Biochemist: The target is a predicted DNA-binding protein of the MmcQ/YjbR family from Nonlabens: MEVDQLQNYCLNKKGTTEEMPFDNETLVFKVMGKMFMLLGLGRWERGEQAINVKCDPQTAIELREQFDGVVVGAFHMSKKHWNTIRVNQSMPDVEVFTWIDHSYELVVSGMTKKLQAELKLLD

The starting design is an 87-residue minibinder: MSLKEELKVLKRLEEAVEVAEKMKKNGDLDDPGNDPDELIFAPHLLFDKLKNSKNKKIRKKMKELLKRIIEIFPEEKDFREDVESYL

Predicted complex (target, then binder):
Amino acid sequence: MEVDQLQNYCLNKKGTTEEMPFDNETLVFKVMGKMFMLLGLGRWERGEQAINVKCDPQTAIELREQFDGVVVGAFHMSKKHWNTIRVNQSMPDVEVFTWIDHSYELVVSGMTKKLQAELKLLD
Amino acid sequence: MSLKEELKVLKRLEEAVEVAEKMKKNGDLDDPGNDPDELIFAPHLLFDKLKNSKNKKIRKKMKELLKRIIEIFPEEKDFREDVESYL
Repeated sequence: MEVDQLQNYCLNKKGTTEEMPFDNETLVFKVMGKMFMLLGLGRWERGEQAINVKCDPQTAIELREQFDGVVVGAFHMSKKHWNTIRVNQSMPDVEVFTWIDHSYELVVSGMTKKLQAELKLLD
Repeated sequence: MSLKEELKVLKRLEEAVEVAEKMKKNGDLDDPGNDPDELIFAPHLLFDKLKNSKNKKIRKKMKELLKRIIEIFPEEKDFREDVESYL
């Protein structure tokens, strides 16, 4: 799995933007202005191939137990709500994409009804 | 990191704090353009870039900014635990 596959997967989701709002090393994918996936390009180039995704708190704990050392509590954000997933490890690529989907859907479900309606109108 | 680069990061940290303060003051953290996860991520990341600075002015300003973030987000335990030892 490579960065451009992750970029394309995220950008194919409705209402998604790709930004570098904090520095020149962190890619941030947002739906209607709300973050759902972060990717450290600098860390990736140094061999730390990982993403941050939002996750249901109970599911996040279960994933960390199932994928010990591969899924951990995220850095620089709430560990209750965010996981770091080390890619190209024991988790199959198809499952990594599933957790990106979960994050996107969780962020969308937490938006106002107005924003959710606006998102549905995009094609 | 050079002093010039540290001052640039410090300015960005101060801007992130001011944005968070405005959003908290207006009570509009649920606004579409206002993402609480981003509001805590930005200052946390920028602090990590500066935490080893030896410059006295930068360290003093950073401590001030960290106290302001803690007041904005008292419920953010992970952030508070990471920065409390530097205060």

How does it sit?

Structural biologist: Every structure and binding outcome here is computed, not measured. The binder's second helix lies against target Phe22 and His76, with salt bridges to target Asp23, Lys30 and Lys54. The preceding loop runs along target Lys34 and Met35.

Biochemist: Take R12Y+L45F. Arg12, in the first helix, hydrogen-bonds to the backbone of target Pro21 and Phe22; Leu45, in the second, rests on Phe22. Would this mutant hold more firmly?

Structural biologist: No, far less firmly, by prediction. Phe45 adds target Thr26, but Tyr12 only grazes Phe22, and the binder shifts, losing loop bonds. Arginine's hydrogen bonds may help position it.

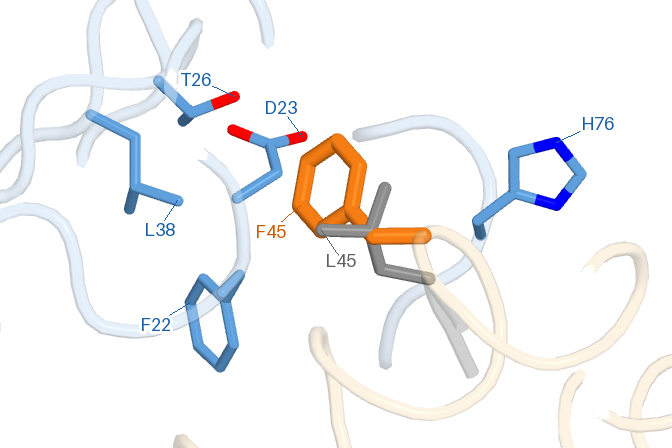
L45F near target Phe22 and Thr26, with the old side chain gray, the new orange and the target blue. Each close-up shows one of several predicted models, with close polar atoms joined by dashes; the text goes by what most predictions agree on, which may be fewer bonds.

Biochemist: Does H44N+L45F push affinity up or down? The neighboring His44 lies against target His76.

Structural biologist: Up, as modelled, so it becomes the current lead. Asn44 keeps His76, which binder Asp48 now meets too, and Phe45 spans target Phe22, Asp23 and His76. The larger ring plausibly fills that space better, though neither mutation is tested alone.

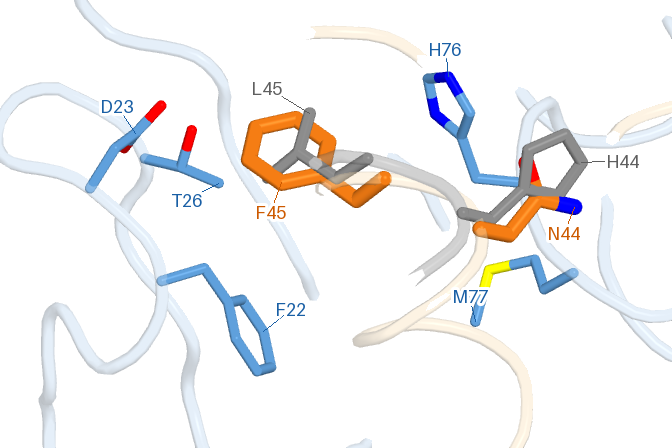
H44N and L45F beside target Phe22, Asp23 and His76.

Biochemist: Glu14 and Phe47, in the first and second helices, make no lasting target contact. Does E14T+F47M strengthen binding?

Structural biologist: Yes, stronger binding is predicted, and both carry forward. Neither new residue engages the target, so contacts don't explain it.

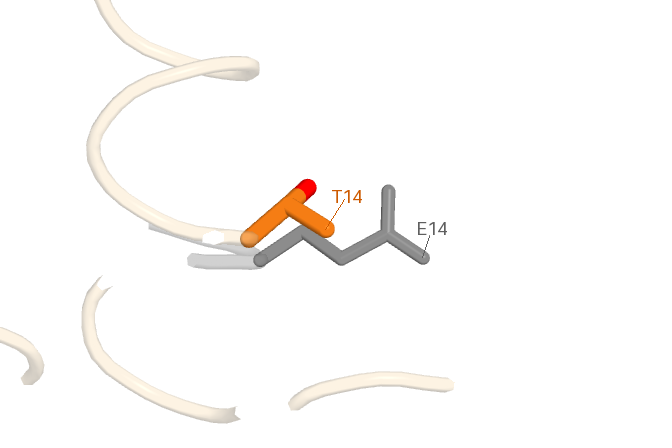
E14T, with no target residue close enough to draw.

Biochemist: Glu15, in the first helix, is off the interface; loop residue Leu29 brushes target Lys34, Thr112 and Leu115. E15K+L29P: gain, loss or wash?

Structural biologist: A computed gain, and both join the current lead. Lys15 makes no steady contact, and Arg12 stops packing against target Phe22. Pro29 settles on target Thr112 and may stiffen the loop.

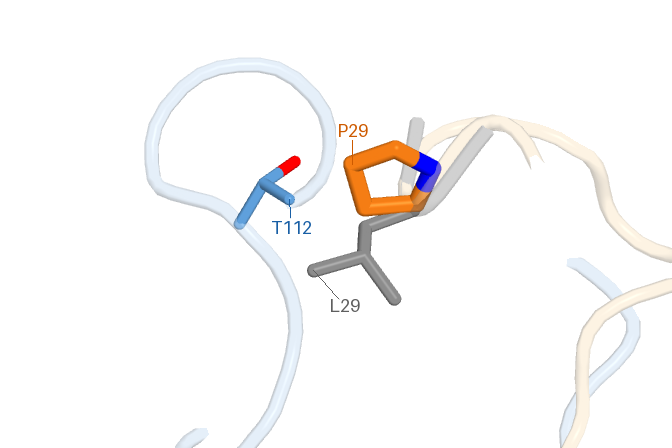
L29P beside target Thr112.

Biochemist: Loop residue Asp30 hydrogen-bonds to target Thr112 and leans on Lys114, while Phe45 covers target Phe22, Asp23 and His76. Should D30Y+F45M bind worse?

Structural biologist: Yes, much worse is expected. Tyr30 finds no steady partner, Met45 gives up Asp23, and Asp31 loses its backbone bond to target Lys34. Either mutation could be responsible.

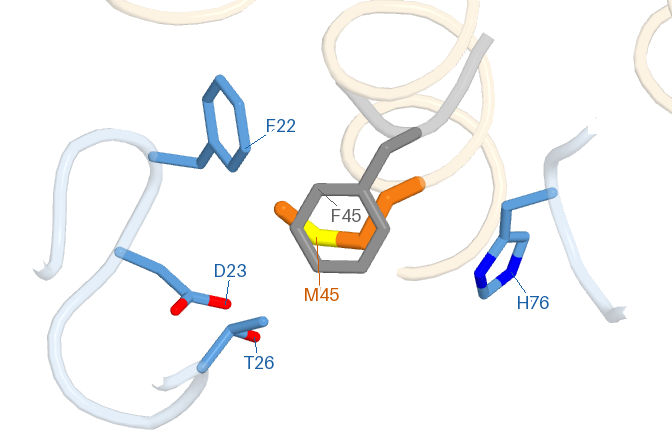
F45M near target Phe22, Asp23 and His76.

Biochemist: Where does E38R+E76W land? Glu38, in the second helix, pairs with target Lys30 and touches Phe22 and Met35; loop residue Glu76 skims target Ser78.

Structural biologist: Far below the current lead, in the predictions. Trp76 has no stable contact. Arg38 keeps the packing but puts positive charge beside Lys30, probably turning attraction into repulsion.

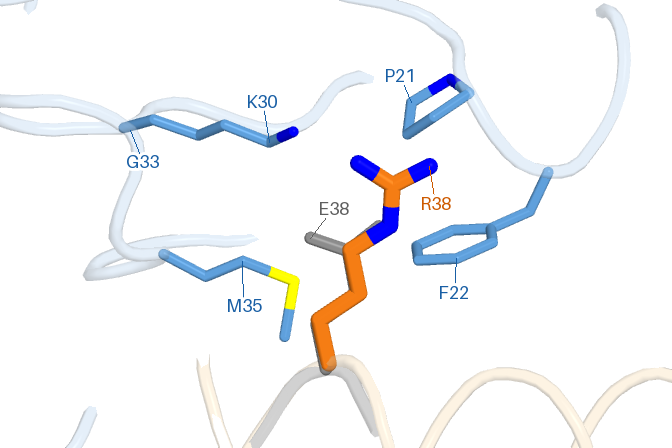
E38R beside target Phe22, Lys30 and Met35.

Biochemist: Loop residue Asp35 touches target Lys34 and bonds to the Met35 backbone; Asp82, in the fourth helix, grazes target His76 and Lys79. Would D35Q+D82Y grip more firmly?

Structural biologist: No, the predicted grip is far weaker, with no reliable placement on the target. Perhaps the backbone bond needs aspartate's short reach.

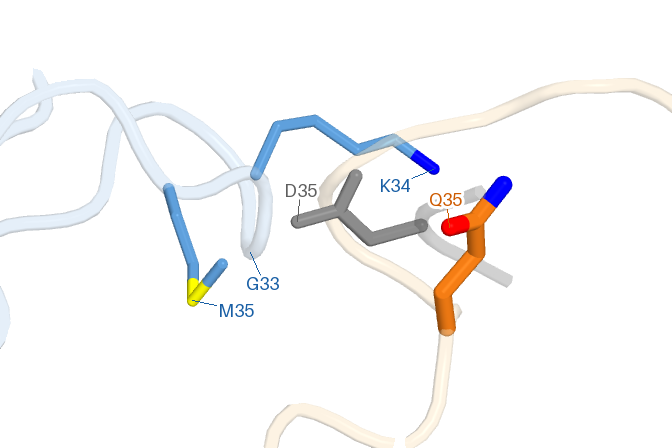
D35Q overlaid on the earlier pose, near target Lys34 and Met35.

Biochemist: Asn44 contacts target His76, and Lys49, on the same helix, forms a salt bridge with target Asp23. Does N44R+K49R move affinity up or down?

Structural biologist: Sharply down, by computation. Arg44 bonds to the His76 backbone but approaches target Lys79, a likely repulsion. Arg49 hardly reaches Asp23, so keeping the charge doesn't keep the bridge.

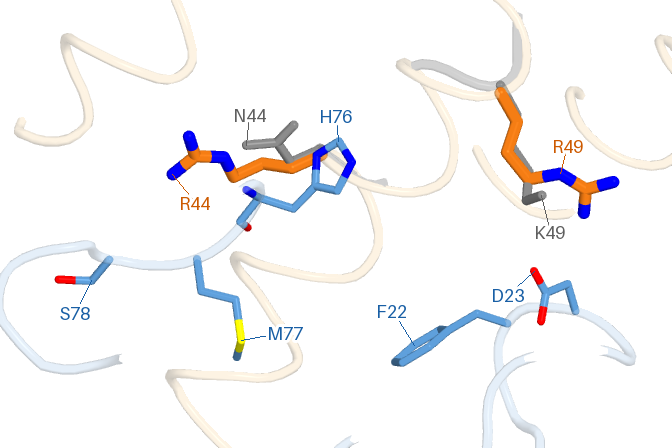
N44R and K49R near target Asp23 and His76.

Biochemist: Asp35 holds the target's Met35 backbone, and Ile40, in the second helix, just brushes target His76. Does D35M+I40V give stronger binding?

Structural biologist: No, modelled binding weakens greatly. The binder shifts, Val40 meets target Met35, Met77 and Trp82, and Arg12 and Asp30 lose their hydrogen bonds. Methionine cannot replace aspartate's bond, which may unseat the loop.

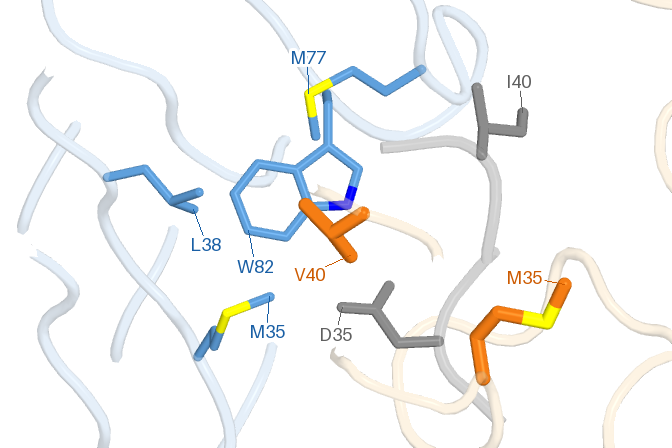
I40V and D35M, with the old binder overlaid on the new pose, near target Met35, Met77 and Trp82.

Biochemist: Pro29 sits on target Thr112, and Lys49 pairs with target Asp23. Is P29H+K49N a gain, loss or wash?

Structural biologist: A large predicted loss, without a trustworthy pose. Losing the loop's constraint, the salt bridge or both could account for it.

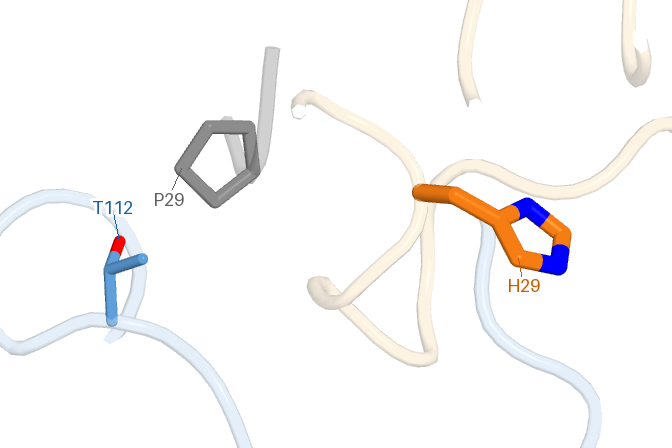
P29H overlaid on the earlier pose, beside target Thr112.

Biochemist: Glu38 pairs with target Lys30; Asp78, in the fourth helix, touches target Lys79 and bonds to its backbone. Should E38D+D78Y bind worse?

Structural biologist: Yes, far worse, as computed. Asp38 keeps the bridge and packing, but Tyr78 scarcely meets Lys79, and Asp48 loses a hydrogen bond to target His76. I suspect position 78, though the shorter acid may contribute.

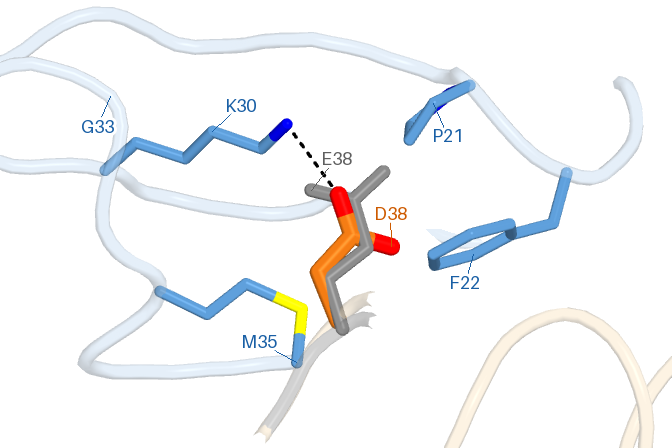
E38D beside target Phe22, Lys30 and Met35.

Biochemist: Glu38 and Lys49 bridge to target Lys30 and Asp23, respectively. Where does E38L+K49E land?

Structural biologist: Its prediction falls far below the current lead. Leu38 still touches target Phe22 and Met35, but both bridges disappear, and Asp23 probably repels Glu49. A new bridge from Asp30 to target Lys114 doesn't compensate.

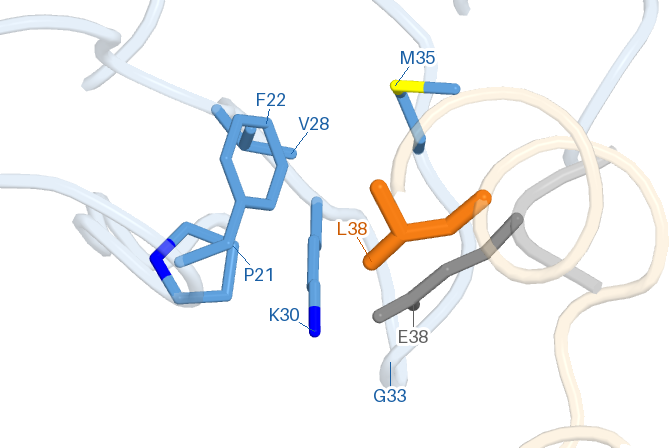
E38L among target Phe22, Lys30 and Met35.

Biochemist: Asp31's backbone bonds to target Lys34, and Asn44 rests on target His76. Would D31S+N44D hold more firmly?

Structural biologist: No, about as firmly by prediction, so the current lead stays. Ser31 keeps the bond, which needs no particular side chain, and Asp44 hydrogen-bonds to His76. Both look like conservative swaps here.

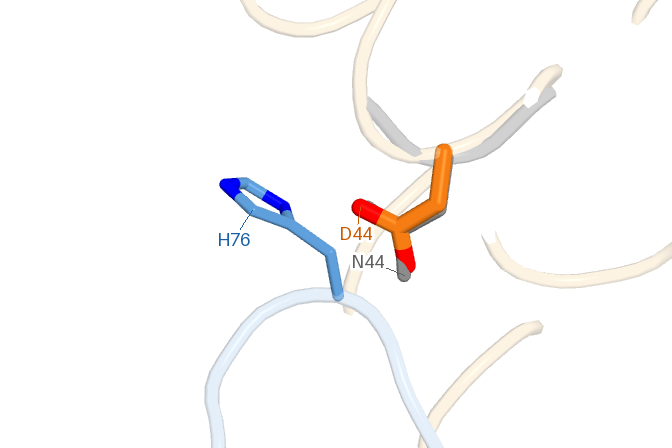
N44D beside target His76.

Biochemist: Asp30 bonds to target Thr112; Asp37, in the second helix, pairs with target Lys54 and bonds to Trp82. Does D30G+D37K send affinity up or down?

Structural biologist: Steeply down in the modelling, and no convincing pose emerges. Lysine would probably repel Lys54, while glycine has no side chain to offer Thr112.

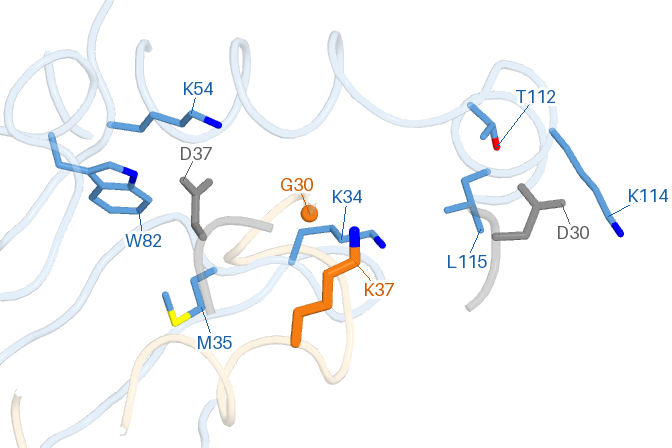
D30G and D37K overlaid on the earlier pose, near target Lys54, Trp82 and Thr112.

Biochemist: Asp30 also leans on target Lys114, and Tyr86, in the fourth helix, grazes target His76. Does D30S+Y86E strengthen binding?

Structural biologist: No, predicted binding weakens. Ser30 keeps the bond to target Thr112 but leaves Lys114, Glu86 has no steady partner, and Asp78 loses its bond to target Lys79. Serine may replace aspartate only partly.

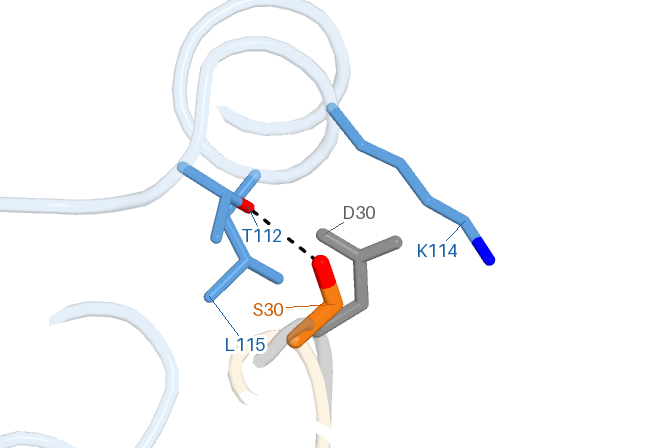
D30S near target Thr112 and Lys114.

Biochemist: Asn44 touches target His76, and Asp78 bonds to the target's Lys79 backbone. N44A+D78E: gain, loss or wash?

Structural biologist: A computed loss. Both positions still touch their partners, but Glu78 lacks the hydrogen bond, perhaps because it is too long.

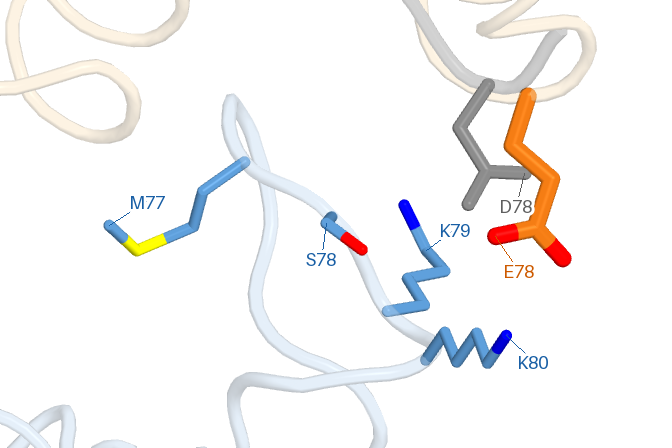
D78E beside target Lys79.

Biochemist: Which design comes out best?

Structural biologist: The one carrying E14T+E15K+L29P+H44N+L45F+F47M, predicted to bind far better than the start, with a confidently modelled interface: MSLKEELKVLKRLTKAVEVAEKMKKNGDPDDPGNDPDELIFAPNFLMDKLKNSKNKKIRKKMKELLKRIIEIFPEEKDFREDVESYL

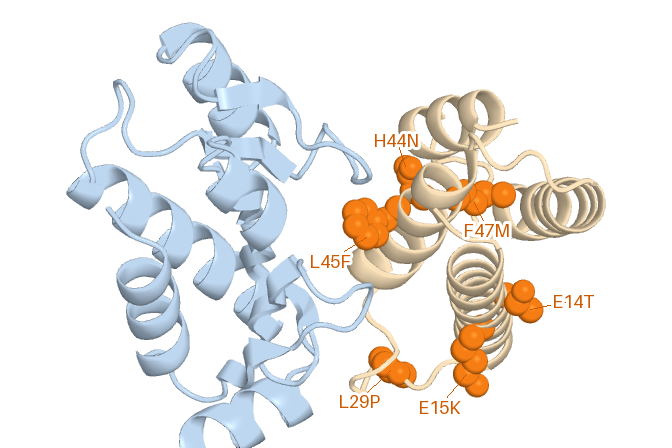
The final complex, target pale blue and binder pale orange, with changed side chains as orange spheres.

Biochemist: So what does this target want?

Structural biologist: The predictions favor aromatic Phe41 and Phe45 against target Phe22 and His76, with a small polar residue at 44 and Asp48 alongside. Around that core they favor matched charges: Asp37 for target Lys54, Glu38 for target Lys30 and Lys49 for target Asp23. Pro29 suits target Thr112, and Arg12, Asp30, Asp35 and Asp78 supply hydrogen bonds, while position 31 tolerates serine.

They disfavor reversing those charges, arginine at 44, and longer or bulkier replacements for the hydrogen-bonding aspartates. Since the mutations come in pairs, each single-position preference remains an inference.